The target is [ribosomal protein bS18]-alanine N-acetyltransferase from Clostridium: MEKVTLKLMDNMDVEGVHNVSKLSLKEGWSLTEISKELSNEFANYIVLKSSSDEVIGFAGAWIIASEGQITNVAIHPSYRGKGFGFKIMEALIKHLNSKDCYDITLEVRESNIIAQNLYKSLGFKSEGIRKNFYEDNKESAVIMWLHK

The starting design is a minibinder of 73 residues: MSEELKEKIALVKAEIWSFIFEFPDHAQYAKILLTAVEENVRMYDNGEIDEEQLDELIDAVYSTLLRIRRALQ

Backbone model:
Amino acid sequence: MEKVTLKLMDNMDVEGVHNVSKLSLKEGWSLTEISKELSNEFANYIVLKSSSDEVIGFAGAWIIASEGQITNVAIHPSYRGKGFGFKIMEALIKHLNSKDCYDITLEVRESNIIAQNLYKSLGFKSEGIRKNFYEDNKESAVIMWLHK
Amino acid sequence: MSEELKEKIALVKAEIWSFIFEFPDHAQYAKILLTAVEENVRMYDNGEIDEEQLDELIDAVYSTLLRIRRALQ
Repeated sequence: MEKVTLKLMDNMDVEGVHNVSKLSLKEGWSLTEISKELSNEFANYIVLKSSSDEVIGFAGAWIIASEGQITNVAIHPSYRGKGFGFKIMEALIKHLNSKDCYDITLEVRESNIIAQNLYKSLGFKSEGIRKNFYEDNKESAVIMWLHK
Repeated sequence: MSEELKEKIALVKAEIWSFIFEFPDHAQYAKILLTAVEENVRMYDNGEIDEEQLDELIDAVYSTLLRIRRALQ
């Protein structure tokens, strides 16, 4: 089993997060956006690191009014299918709970059944649909909530 | 609570979160609105208001969000 570390994101992780973002997301973040997000008072980010200290995933949320909104979940393509999405999300949820944030939401592409099933396994439930939400193909988003 | 109203609440909260990400310097308005939604739901859960009253209060939150958006654009 790959030995991995979960920790709060810090400045040393910015380059690694940038790399995973570019490889994993259609609209990946710039270095500037990642640095700005790291200093955002609402933002809470976890990184997943390999035994060689390489960033292989990240996930984060903003907390406002004791509610959380997941901003991104990304796993390096070479490390997918190994349960790391569940592992990083579980760590993020535990972190949010430690900050008295128990109501957590996310939006996910209607076509992304794999991610939806992952979120359902963590206790999220579909509670609505936002039509024409994603700009690239006008795909609907499923609104999912985890309620303590 | 009806499934229709549950979905409306989820959609209104999603719109508030979209506002937060679009206008992070004005997230304090979203905090007020999210708190208002939570209080309205609590009042309903406690029997202090009925479903029709909750529906009206959620509409008012959404209308307030739309007015804030227009003021920023």

The site lies mostly on the target's β-strands. Target residues Trp62 and Ile64 offer nonpolar surface beside Glu67, Gly68, Gln69 and Thr71, while Glu127, Arg130, Ile143 and Trp145 mix charged and hydrophobic groups. The binder lays its first helix across these strands, and its second helix reaches the target's loop residues Phe42 and Ala65.

All structures and binding effects described here are computed predictions, not laboratory measurements. Each mutant is compared with the reference, the best design up to that point.

## Tyrosine at position 21

The first mutant has tyrosine in place of Phe21, a first-helix residue that rests against the target's Trp62, Gln69 and Thr71. Predicted binding worsens sharply. No reliable pose emerges, but one possibility is that the added hydroxyl finds neither room nor a hydrogen-bond partner. Phe21 stays.

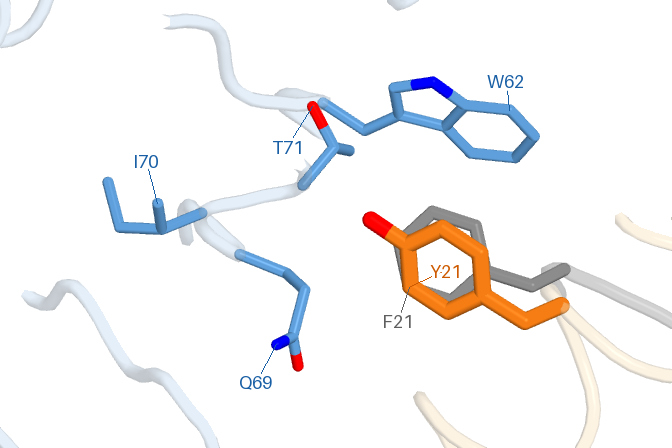
Tyrosine (orange) in place of Phe21 (gray), with the target's Trp62, Gln69, Ile70 and Thr71 in blue. In every panel, a dashed line is a polar contact in that particular model; only those that persist from model to model count as bonds in the text.

## Phenylalanine at position 31

On the second helix, phenylalanine takes the place of Lys31, which lies against the target's Ile64. The modelled interface is plausibly as stable as before. The ring touches both Ile64 and Ala65 of the target and the binder shifts, but the extra contact brings no evident benefit, so Lys31 is retained.

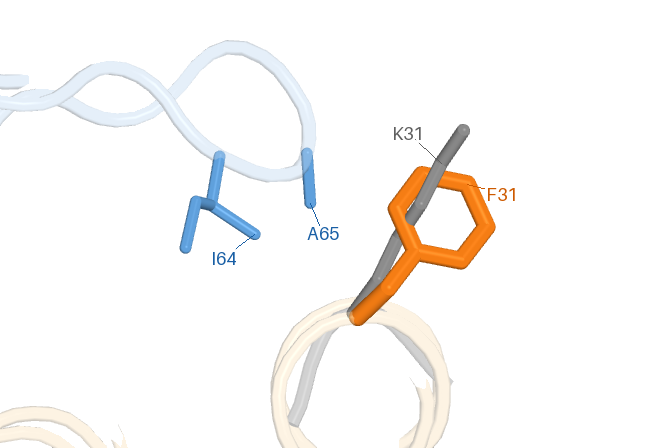
Phenylalanine in place of Lys31, beside the target's Ile64 and Ala65.

## Methionine at position 21

Methionine in place of Phe21 offers a flexible, nonpolar chain to the target's Trp62, Gln69 and Thr71. In the prediction, this appears to compromise binding. The binder's placement becomes uncertain, perhaps because methionine cannot reproduce the flat, rigid face of the ring. The reference is unchanged.

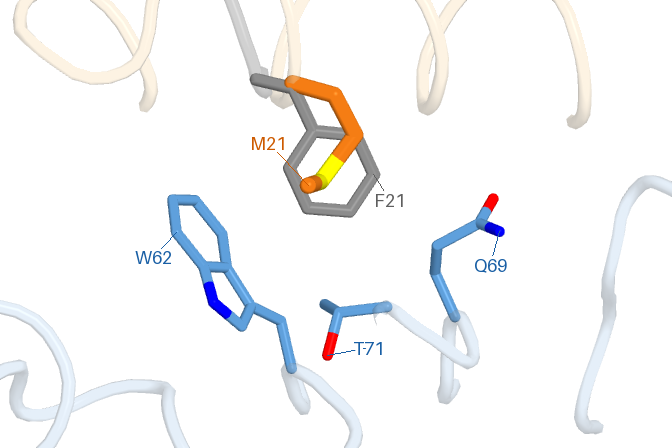
Methionine in place of Phe21, with the target's Trp62, Gln69 and Thr71.

## Tyrosine at position 31

Tyrosine in place of Lys31 trades the charged chain on the target's Ile64 for a polar aromatic ring. The net prediction is that binding is essentially unaffected. Like phenylalanine, tyrosine adds contact with the target's Ala65 and shifts the pose, suggesting a tolerant position with little to gain from a ring. Lys31 remains.

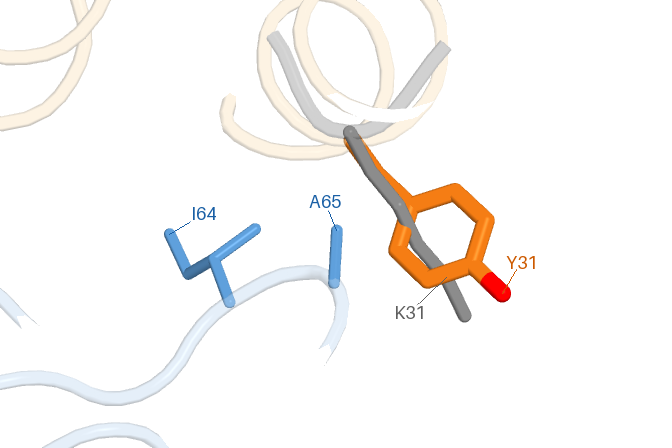
Tyrosine in place of Lys31, near the target's Ile64 and Ala65.

## Phenylalanine at position 17

This mutant has phenylalanine in place of Trp17, which extends from the first helix onto the target's Trp62, Ile64, Glu67, Gly68 and Gln69. The mutation leaves the binder's predicted hold much looser than that of the reference. There is no dependable pose, though a single ring may simply cover too little of this surface. Trp17 is kept.

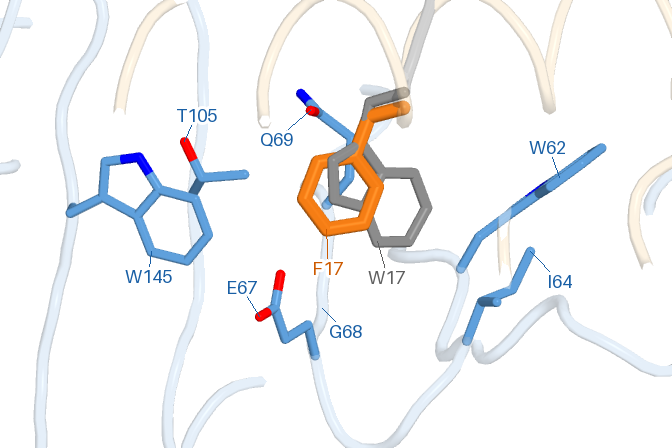
Phenylalanine in place of Trp17, laid onto the reference pose, with target residues including Trp62, Ile64 and Gln69.

## Tyrosine at position 34

Tyrosine goes in place of Leu34, a second-helix residue touching the target's Ala65. The computed result reads as a loss for binding. The complex cannot be placed with confidence; the longer, stiffer side chain may fit poorly against the target's loop. The mutation is set aside.

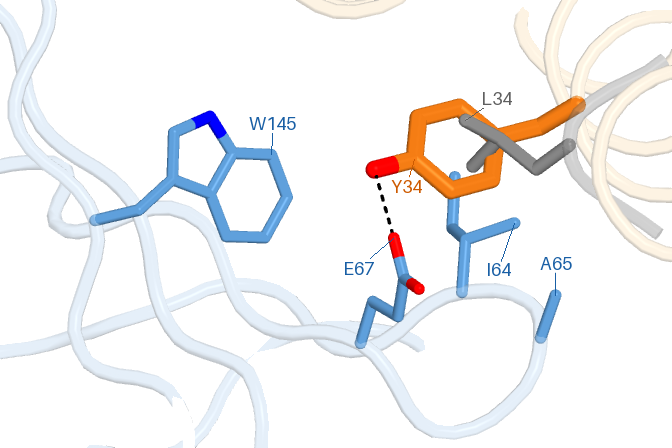
Tyrosine in place of Leu34, with the target's Ile64, Ala65, Glu67 and Trp145.

## Alanine at position 20

Alanine in place of Ile20 shortens a first-helix side chain that presses on the target's Trp62 and Ile64. Predicted binding improves greatly. Alanine only grazes those residues, but the pose shifts and the binder's Trp17 gains contact with the target's Ile63. Isoleucine probably kept the helix from seating well, which shows how a residue in contact can still be an obstacle. This mutant becomes the reference.

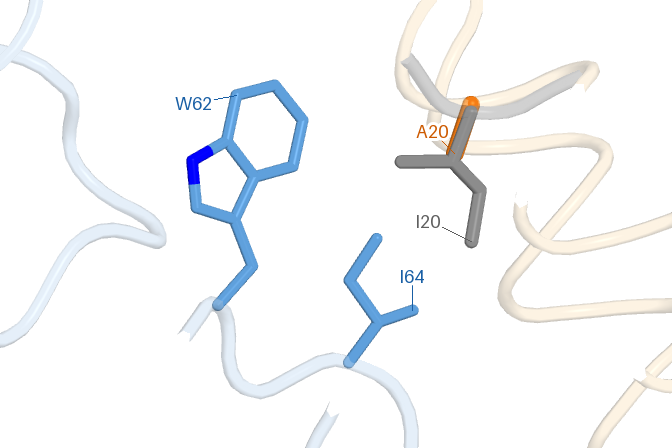
Alanine in place of Ile20, opposite the target's Trp62 and Ile64.

## Phenylalanine at position 17, with Ala20

Phenylalanine again stands in place of Trp17, whose target contacts now include Ile63. The modelled interface is plausibly far less stable. The smaller ring reaches the target's Thr105 but loses Trp62 and Ile63. Elsewhere, binder Leu11 and Ala20 gain contact with target Gly128 and Trp62, respectively, while binder Ala14 leaves target Arg130. These adjustments apparently cannot make up for the broad indole, and Trp17 stays.

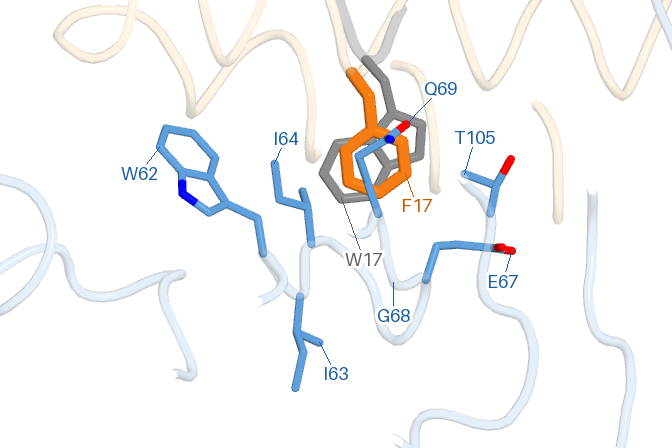
Phenylalanine in place of Trp17, with target residues including Trp62, Ile63 and Thr105.

## Serine at position 20

Serine in place of Ala20 adds a hydroxyl to the methyl group that skims the target's Trp62 and Ile64. By the calculation, this appears to compromise binding severely. No trustworthy pose results. Taken with isoleucine, serine suggests that the side chain here must be both small and nonpolar. Ala20 is retained.

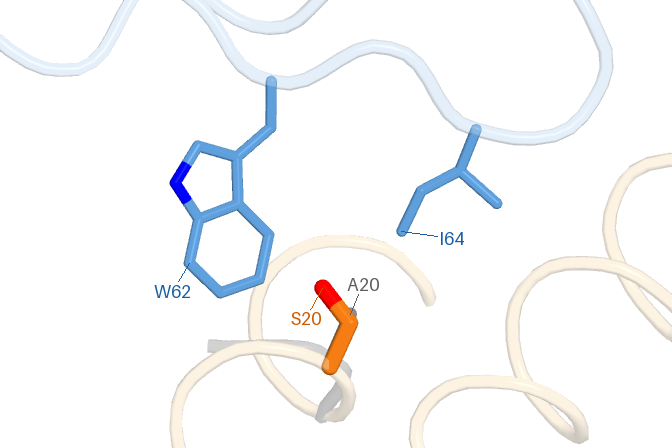
Serine in place of Ala20, laid onto the reference pose beside the target's Trp62 and Ile64.

## Aspartate at position 11

Aspartate takes the place of Leu11, a first-helix residue lying on the target's Arg130 and Ile143. The predicted verdict is much poorer binding. Aspartate makes no lasting contact, even with the arginine, and binder Glu7, Ala10 and Lys13 lose their packing on target Gly128, Glu127 and Trp145, respectively. New polar links form elsewhere, including a salt bridge from binder Asp25 to target Lys36, but do not compensate. The charge likely unsettles this end of the helix, and Leu11 is kept.

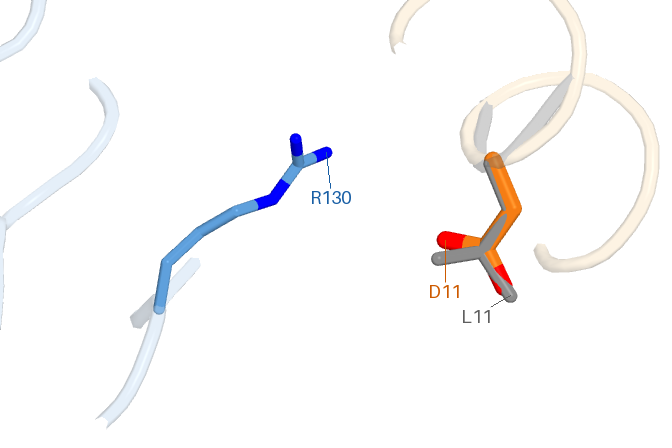
Aspartate in place of Leu11 near the target's Arg130, with the reference binder laid onto the new pose.

## Valine at position 21

Valine in place of Phe21 sets a branched aliphatic group where the ring meets the target's Trp62, Gln69 and Thr71. It leaves the expected hold on the target far looser. The pose is unresolved, but the results for tyrosine, methionine and valine together imply a preference for a plain aromatic ring. The reference stands.

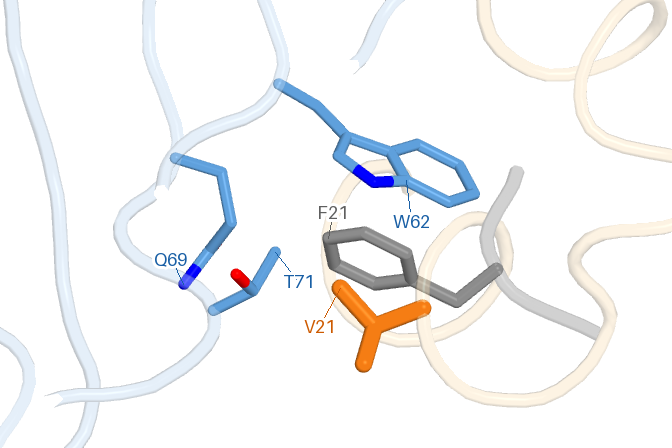
Valine in place of Phe21, facing the target's Trp62, Gln69 and Thr71.

## Proline at position 14

Here proline is in place of Ala14, which sits within the first helix against the target's Arg130 and Ile143. The prediction amounts to a large loss for binding, with no well-defined pose. Proline lacks the amide hydrogen needed for helical hydrogen bonding and probably distorts the helix that carries most of the interface. Ala14 remains.

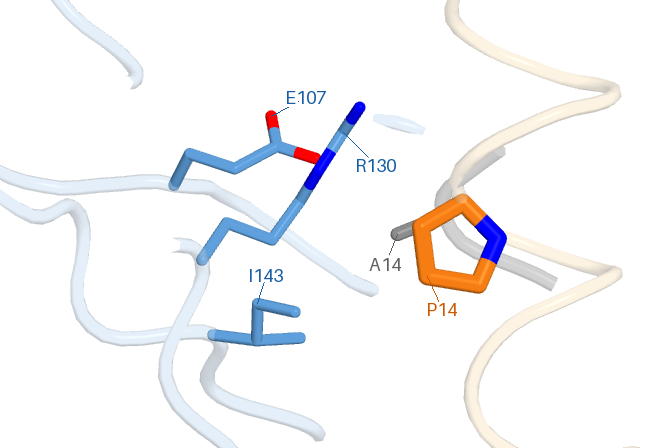
Proline in place of Ala14, with the target's Glu107, Arg130 and Ile143.

## Tyrosine at position 17

Tyrosine in place of Trp17 changes the ring that spans the target's Trp62 to Ile64 and Glu67 to Gln69. Computed binding worsens greatly. The new contacts are uncertain, but tyrosine presumably shares phenylalanine's shortage of surface, which a hydroxyl does not remedy. Trp17 is retained.

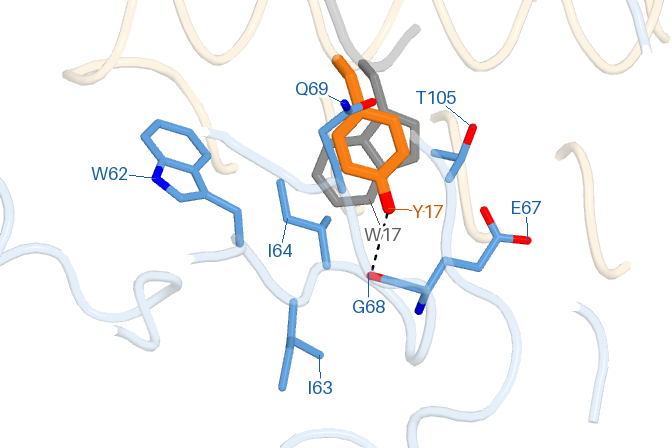
Tyrosine in place of Trp17, among target residues including Trp62, Ile64 and Glu67.

## Arginine at position 17

Arginine in place of Trp17 brings a positive charge to the same target patch, which includes Glu67. The predicted interface is plausibly much less stable, and no convincing pose is found. Any attraction to the glutamate seems insufficient to repay lost ring packing and the cost of burying a charge. The mutation is dropped.

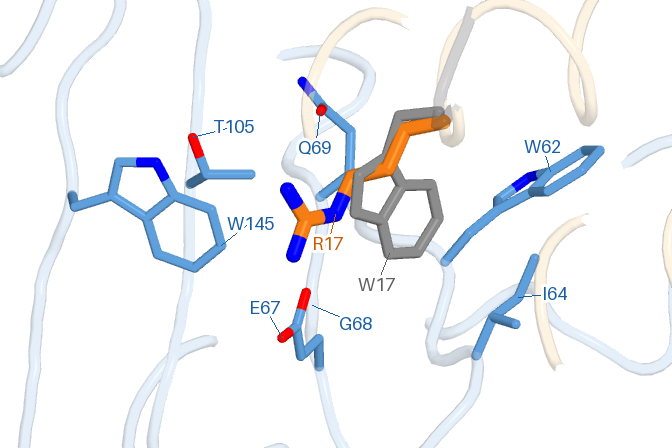
Arginine in place of Trp17, laid onto the reference pose, with target residues including Trp62, Glu67 and Trp145.

## Valine at position 10

Valine goes in place of Ala10, a first-helix residue touching the target's Glu127. In the model, this appears to boost binding. Valine keeps that contact and reaches the target's Ile143, which the binder's Leu11 and Ala14 give up. Its branched chain may cover this hydrophobic residue more effectively. Val10 joins Ala20 in the reference.

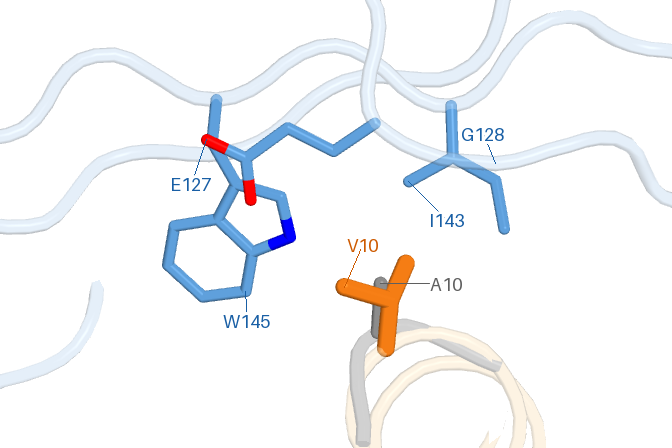
Valine in place of Ala10, with the target's Glu127, Gly128, Ile143 and Trp145.

## Tyrosine at position 24

In the loop between the helices, tyrosine takes the place of Pro24, which only brushes the target's Phe42 and Trp62. On balance, predicted binding is about the same. Tyrosine settles against both residues and the target's Asn40, while binder Glu7 loses target Gly128. The gains and the loss may cancel, and Pro24 stays.

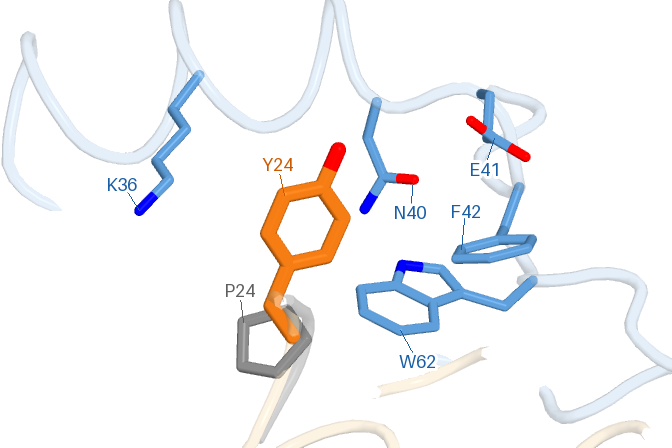
Tyrosine in place of Pro24, with target residues including Asn40, Phe42 and Trp62.

## Phenylalanine at position 34

This mutant has phenylalanine in place of Leu34, which in the current reference leans on the target's Ile64. The mutation leaves the modelled hold looser. The ring keeps Ile64 and adds the target's Ala65, so the contacts alone do not explain the decline. As with tyrosine, aromatic bulk may be a poor fit. Leu34 is kept.

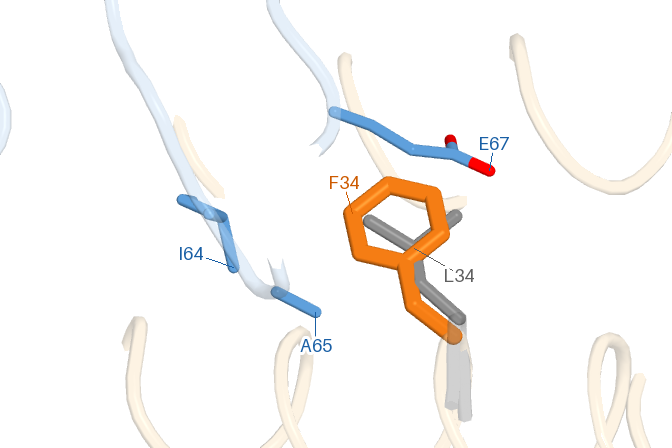
Phenylalanine in place of Leu34, beside the target's Ile64, Ala65 and Glu67.

## Glutamine at position 38

Glutamine in place of Glu38 neutralizes a second-helix residue that scarcely reaches the target's Ala65. The prediction counts as a gain for binding. Glutamine hydrogen-bonds to the target's Glu67 and to the backbone of Ala65, and the binder's Leu34 now rests on that alanine too. The amide can donate hydrogen bonds where the carboxylate cannot, and it probably also relieves repulsion from Glu67. Gln38 is carried forward.

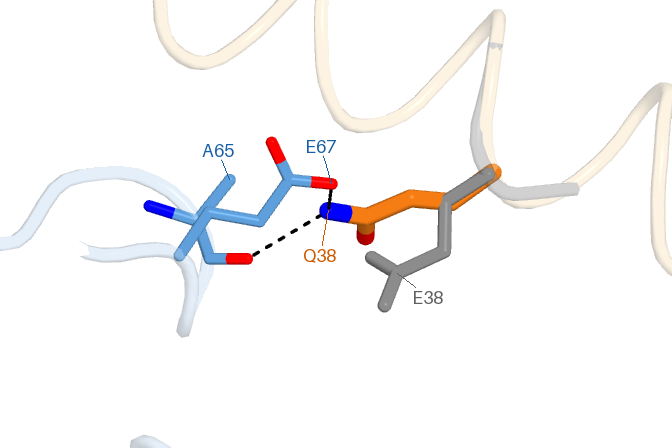
Glutamine in place of Glu38, with the target's Ala65 and Glu67.

## Asparagine at position 17

Asparagine in place of Trp17 puts a small amide where the indole covers the target's Trp62 to Ile64 and Glu67 to Gln69. Predicted binding worsens steeply, and the binder has no assured placement. Like the other replacements here, asparagine probably cannot supply the indole's wide, flat surface. The reference keeps Trp17.

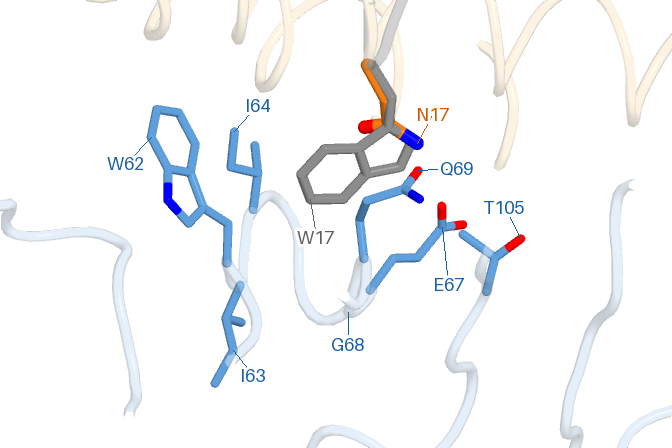
Asparagine in place of Trp17, laid onto the reference pose, with target residues including Trp62, Ile64 and Gln69.

## The design and its target

The best design combines Val10, Ala20 and Gln38, and is predicted to bind far better than the start, with a confidently modelled interface: MSEELKEKIVLVKAEIWSFAFEFPDHAQYAKILLTAVQENVRMYDNGEIDEEQLDELIDAVYSTLLRIRRALQ

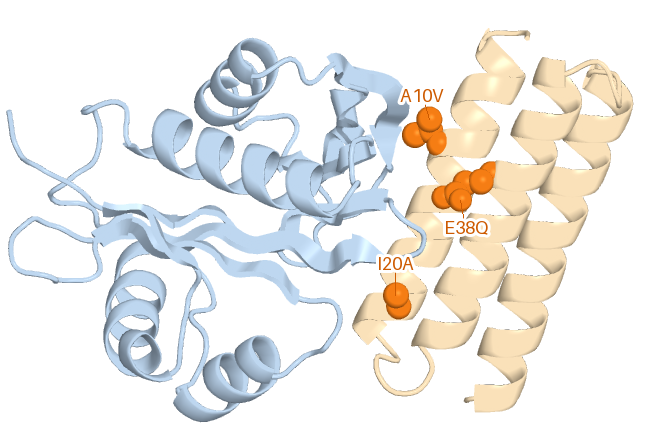
The whole complex, with the target in pale blue, the binder in pale orange and the side chains that differ from the start as orange spheres.

The predictions favor a binder anchored by two aromatic residues on its first helix: tryptophan at 17, spread over the target's strands around Ile64 and Gly68, and phenylalanine at 21, against the target's Trp62, Gln69 and Thr71. Between them, position 20 does best with small, nonpolar alanine. Earlier in the helix, valine at 10 suits the target's Ile143. The binder's Lys13 forms a salt bridge with target Glu67, and its Glu15 and Ser18 make polar contacts with target Arg130, although no mutant tests their contributions.

On the second helix, the predictions favor leucine at 34 and a neutral hydrogen-bond donor, glutamine, at 38. Aromatic rings at binder positions 24 and 31 add contacts without a predicted benefit. The changes to avoid are replacing either aromatic anchor, bulk or polarity at 20, a negative charge at 11, proline at 14 and an aromatic ring at 34.